# A helical minibinder against an Odoribacteraceae sigma-70 factor

The target was an RNA polymerase sigma-70 factor from Odoribacteraceae, possibly a single domain of the protein. Sigma factors direct bacterial RNA polymerase to promoters.

Target sequence: MEMQPDEFIDQINRKQMPAFRELFGTFYRYLVLYALRYVKQQEVSEDVVQEVFIAIWESDKKYNSYHGFRAFLYDAVKNRCLNYLKHEEVERRHAEILLQEQNEEDEDYRLMREELYRELHRTVDELPKRCRQVFELHLQGKKNEEIAQVLELSVETVKTQKKKAMYFLRERLGKSYYLLIILNIIDL

The binding site was mostly helical, combining nonpolar and aromatic side chains with charged ones. The binder was a 66-residue protein with two helices.

Starting design: SEYLRRLQAEALELQSQLLIARIKIREAAGAGDPRRYRYYKREYRALRRAYKAVQDLREREIERDL

All structures and effects on binding described here were predicted by computation, and none was measured experimentally. Each trial applied an edit to the working design, the best variant up to that point, and was judged against it.

## Contacts along the two helices

The first trial, Tyr51→Arg in binder helix 2, weakened the modelled interaction. The tyrosine had formed a hydrogen bond with target Glu46. Although arginine could in principle pair with that carboxylate, the variant could not be placed reliably on the target, suggesting that complementary charge was no substitute for the phenolic ring.

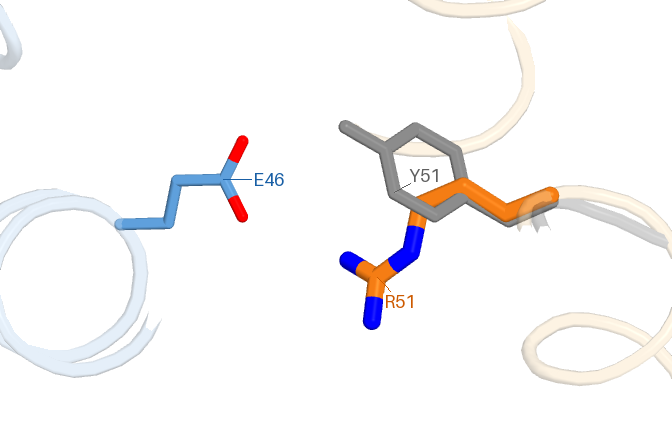
Tyr51→Arg overlaid on the earlier pose beside target Glu46, with the old side chain in gray, the new one in orange and the target residue in blue. Each close-up shows one of several predicted models, with close polar atoms joined by dashes; the discussion ignores those that don't recur across predictions.

In helix 1, Ile23→Arg underperformed in silico. Isoleucine had rested against target Trp57, and no dependable pose emerged for the variant. A flexible, charged side chain probably suited this nonpolar patch poorly.

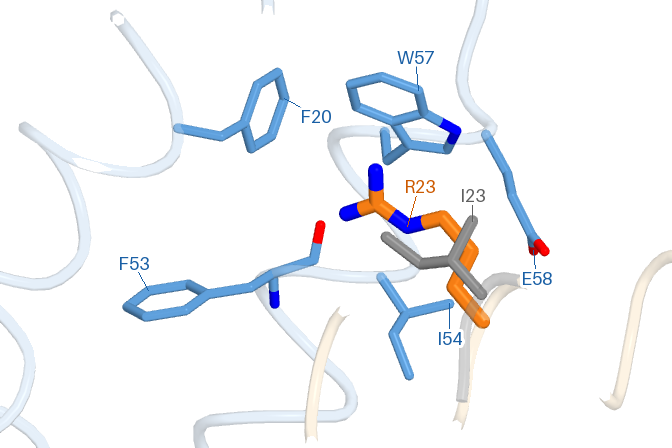
Ile23→Arg superimposed on the earlier pose, with target Phe20, Phe53, Ile54, Trp57 and Glu58.

Leu12→Tyr, also in helix 1, left predicted affinity about the same and was not adopted. Tyrosine kept the leucine's contacts with target Tyr28 and Arg29 and reached Phe24. However, the binder shifted, separating its Arg58 from target Asn184 and its Leu66 from target Tyr178, so gains and losses may have cancelled.

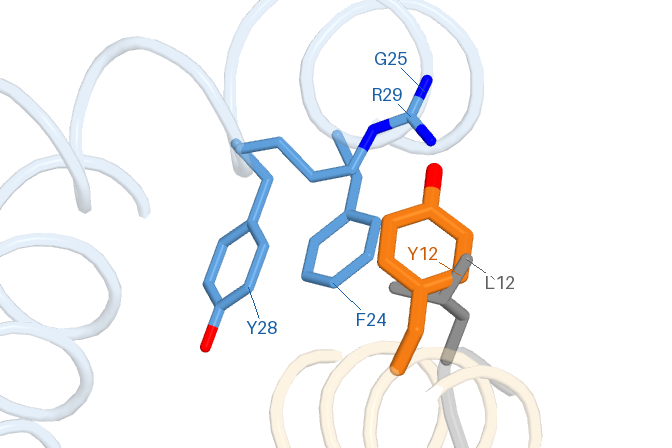
Leu12→Tyr beside target Phe24, Gly25, Tyr28 and Arg29.

Farther along that helix, Arg26→Asn was computed to be roughly neutral, and arginine stayed. Its contact with target Ile54 and salt bridge to Glu58 gave way to a hydrogen bond with Glu58. Polar contacts elsewhere also lapsed, including that between binder Arg22 and target Asp47. A positive charge at position 26 therefore appeared dispensable.

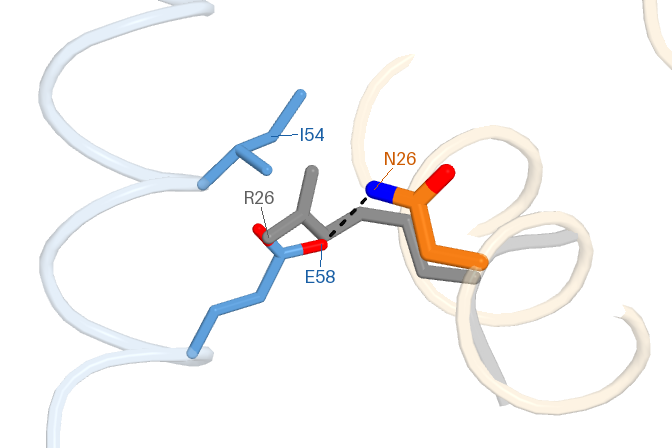
Arg26→Asn near target Ile54 and Glu58, with the old binder overlaid on the new pose.

With Arg58→Ile in helix 2, the modelled interaction became much stronger, and the variant became the working design. Arginine had donated a hydrogen bond to target Asn184, whereas isoleucine had no lasting partner on the target. The pose shifted, bringing binder Leu19 and Ile23 against target Phe20 while binder Leu66 left target Tyr178. The benefit was plausibly indirect, arising from better seating of helix 1 on the aromatic surface.

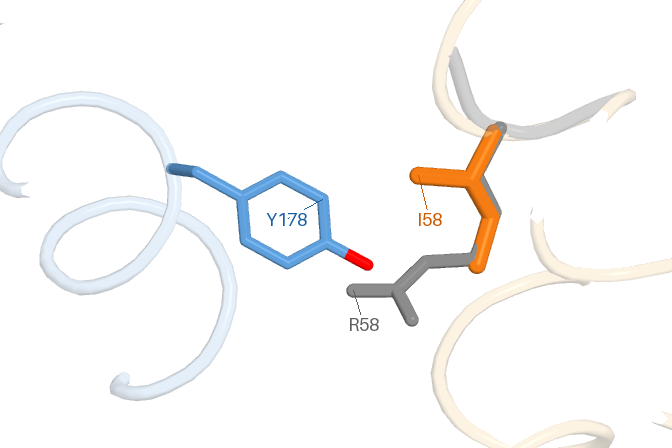
Arg58→Ile and target Tyr178, with the old binder superimposed on the new pose.

Glu63→Asp, near the end of helix 2, was expected to reduce affinity and was set aside. Glutamate had made no persistent contact, while aspartate formed a salt bridge with target Arg170 and a hydrogen bond with Tyr178. Binder Ile58 also reached target Ile182, but binder Leu12, Glu13 and Leu19 lost contact with target Tyr28, Arg21 and Phe20, respectively. The losses along helix 1 apparently outweighed these gains.

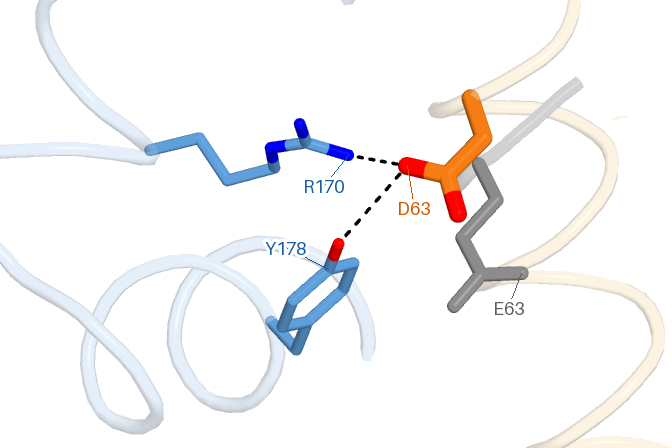
Glu63→Asp with target Arg170 and Tyr178.

## The middle of helix 1

Gln15→Arg was computed to be highly unfavorable. Glutamine had lain against target Phe24 and Tyr28 while hydrogen bonding to Tyr28 and Gln50. The variant gave no trustworthy pose, perhaps because arginine is longer and its side chain, unlike an amide, cannot accept hydrogen bonds.

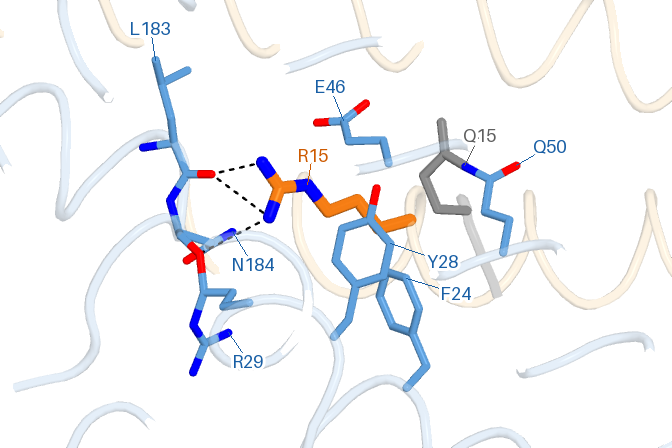
Gln15→Arg among target Phe24, Tyr28, Arg29, Glu46, Gln50, Leu183 and Asn184.

The Leu12→Phe variant underperformed by a wide margin in silico. Leucine had touched target Tyr28 in the working design, and the ring added Phe24 and Arg29. Yet the binder moved: its Arg22 gained a hydrogen bond to target Gln50, but its Glu13 lost target Arg21 and its Leu19 lost target Phe20 and Phe24. Since tyrosine had been tolerated here, ring size alone could not explain the result; the missing hydroxyl or the intervening edit at position 58 may have mattered.

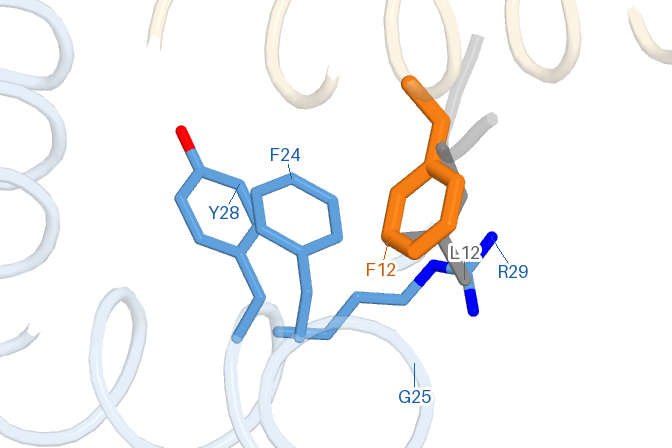
Leu12→Phe beside target Phe24, Gly25, Tyr28 and Arg29.

The charge reversal Glu13→Arg made the modelled interaction far weaker. Glutamate had formed a salt bridge with target Arg21, whereas arginine found no stable partner and probably repelled that residue. Binder Leu19 and Ile23 also parted from target Phe20, and binder Ile20 from target Met17.

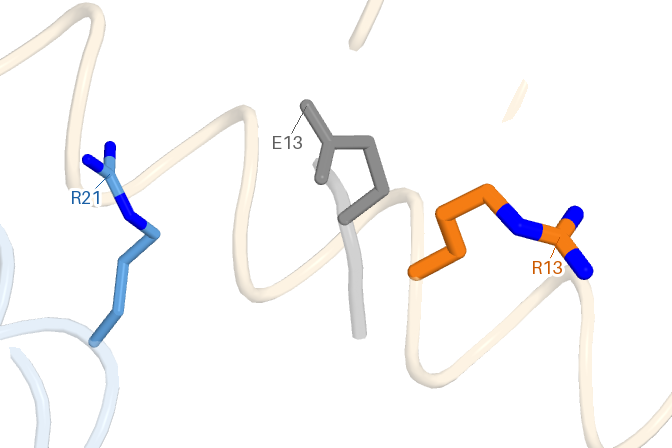
Glu13→Arg with target Arg21.

## The target's C-terminal region

Asp65→Leu, at the end of helix 2, was expected to enhance affinity and was carried forward. Aspartate had not engaged the target consistently, but leucine met target Leu188. Binder Ile62 also reached target Ile181, while binder Gln8 gained a hydrogen bond to the Ile181 backbone and a contact with target Asn184. A nonpolar side chain may have helped this end of the binder settle against the largely hydrophobic tail.

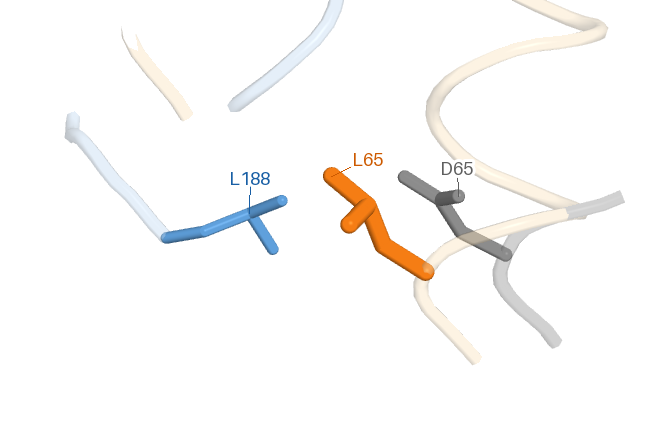
Asp65→Leu with target Leu188.

Early in helix 1, Gln8→Leu was computed to be strongly unfavorable. Leucine exchanged the contacts with target Ile181 and Asn184 for packing against Ile182 and Leu183. As the pose shifted, binder Leu12 left target Gly25, and binder Leu19 and Ile23 left target Phe20. The new hydrophobic contacts may have drawn the helix out of position.

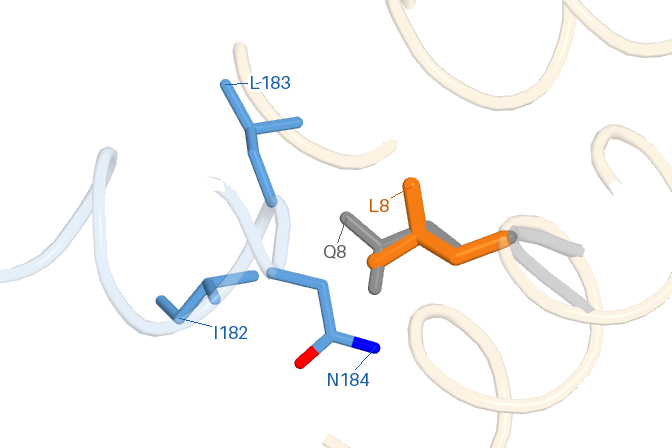
Gln8→Leu near target Ile182, Leu183 and Asn184, with the old binder overlaid on the new pose.

## The acidic and aromatic surfaces

Arg22→Tyr in helix 1 greatly weakened the modelled interaction. Arginine had formed salt bridges with target Asp47 and Glu51 while leaning on Ile54. The variant's placement was uncertain, but a neutral ring would presumably have left these carboxylates without a countercharge.

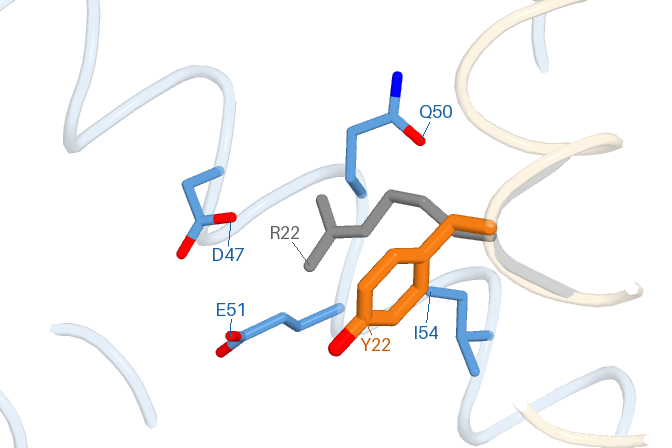
Arg22→Tyr overlaid on the earlier pose, with target Asp47, Gln50, Glu51 and Ile54.

Ser16→Trp, in the middle of the same helix, outperformed the working design in silico and was retained. Serine had touched only target Phe24, whereas the indole spread across Met17, Phe20, Arg21 and Phe24. Binder Leu12 also traded target Gly25 for Phe24. The large ring probably buried nonpolar surface that serine could not cover.

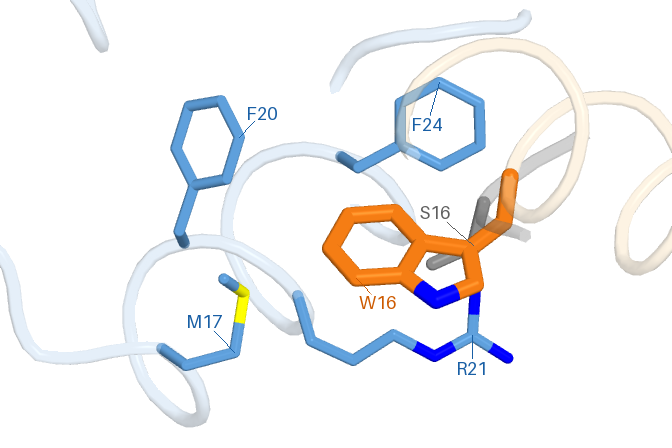
Ser16→Trp among target Met17, Phe20, Arg21 and Phe24.

## Polar positions on both helices

Lys52→Gln in helix 2 made no appreciable difference to predicted affinity and was not kept. Neither side chain held a steady contact with the target, consistent with a position that contributed little to the interface.

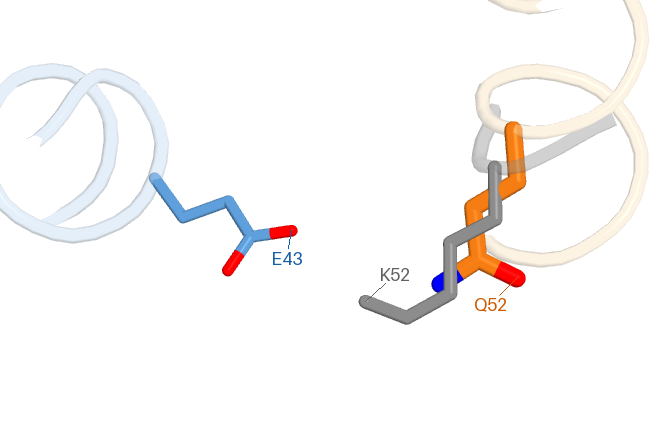
Lys52→Gln with target Glu43.

After Gln8→Asn, the modelled interaction was about as strong as before, so glutamine remained. The shorter amide touched target Ile182 instead of hydrogen bonding to the Ile181 backbone. Loss of that bond was thus unlikely to explain the leucine result by itself. Polarity may have mattered more, although the two edits were made in different working designs.

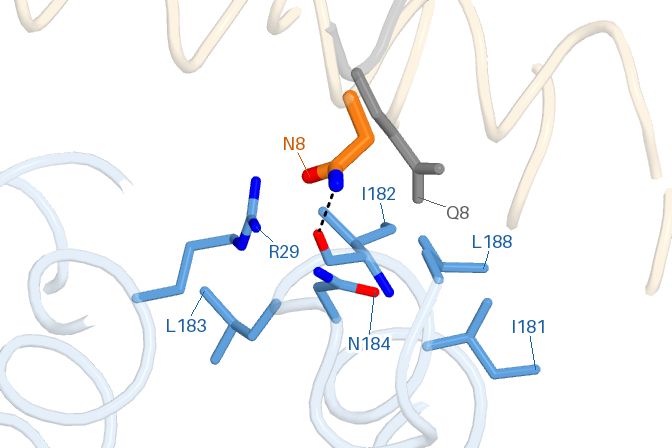
Gln8→Asn among target Arg29, Ile181, Ile182, Leu183, Asn184 and Leu188.

## The interface as a whole

The best design combined Arg58→Ile, Asp65→Leu and Ser16→Trp. It far outperformed the starting design in silico, and its interface was predicted with confidence.

Final design: SEYLRRLQAEALELQWQLLIARIKIREAAGAGDPRRYRYYKREYRALRRAYKAVQDLIEREIERLL

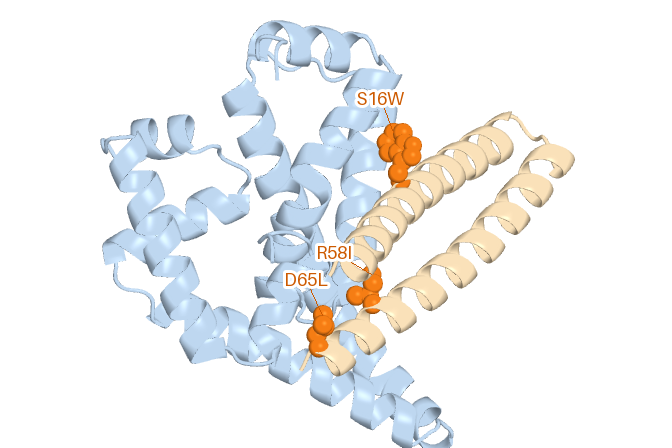
The final complex, with the target in pale blue, the binder in pale orange and side chains that differ from the start as orange spheres.

The predictions favored an interface carried mainly by binder helix 1, with a large aromatic residue at position 16 and aliphatic residues at 12, 19, 20 and 23 covering target Met17, Phe20, Phe24, Tyr28, Phe53, Ile54 and Trp57. Around this core they favored matched polar partners: binder Glu13 for target Arg21, binder Gln15 for target Tyr28 and Gln50, and binder Arg22 for target Asp47 and Glu51. On helix 2 they preferred Tyr51 opposite target Glu46, glutamate over aspartate at 63, and nonpolar residues at 58 and 65, although neither of the last two held a steady target contact in the final model.

Binder positions 8, 26 and 52 tolerated the amide replacements tried. The predictions argued against arginine at 13, 15, 23 or 51, tyrosine at 22, phenylalanine at 12 and leucine at 8. More generally, they disfavored new local contacts that came at the cost of helix 1 packing against target Phe20.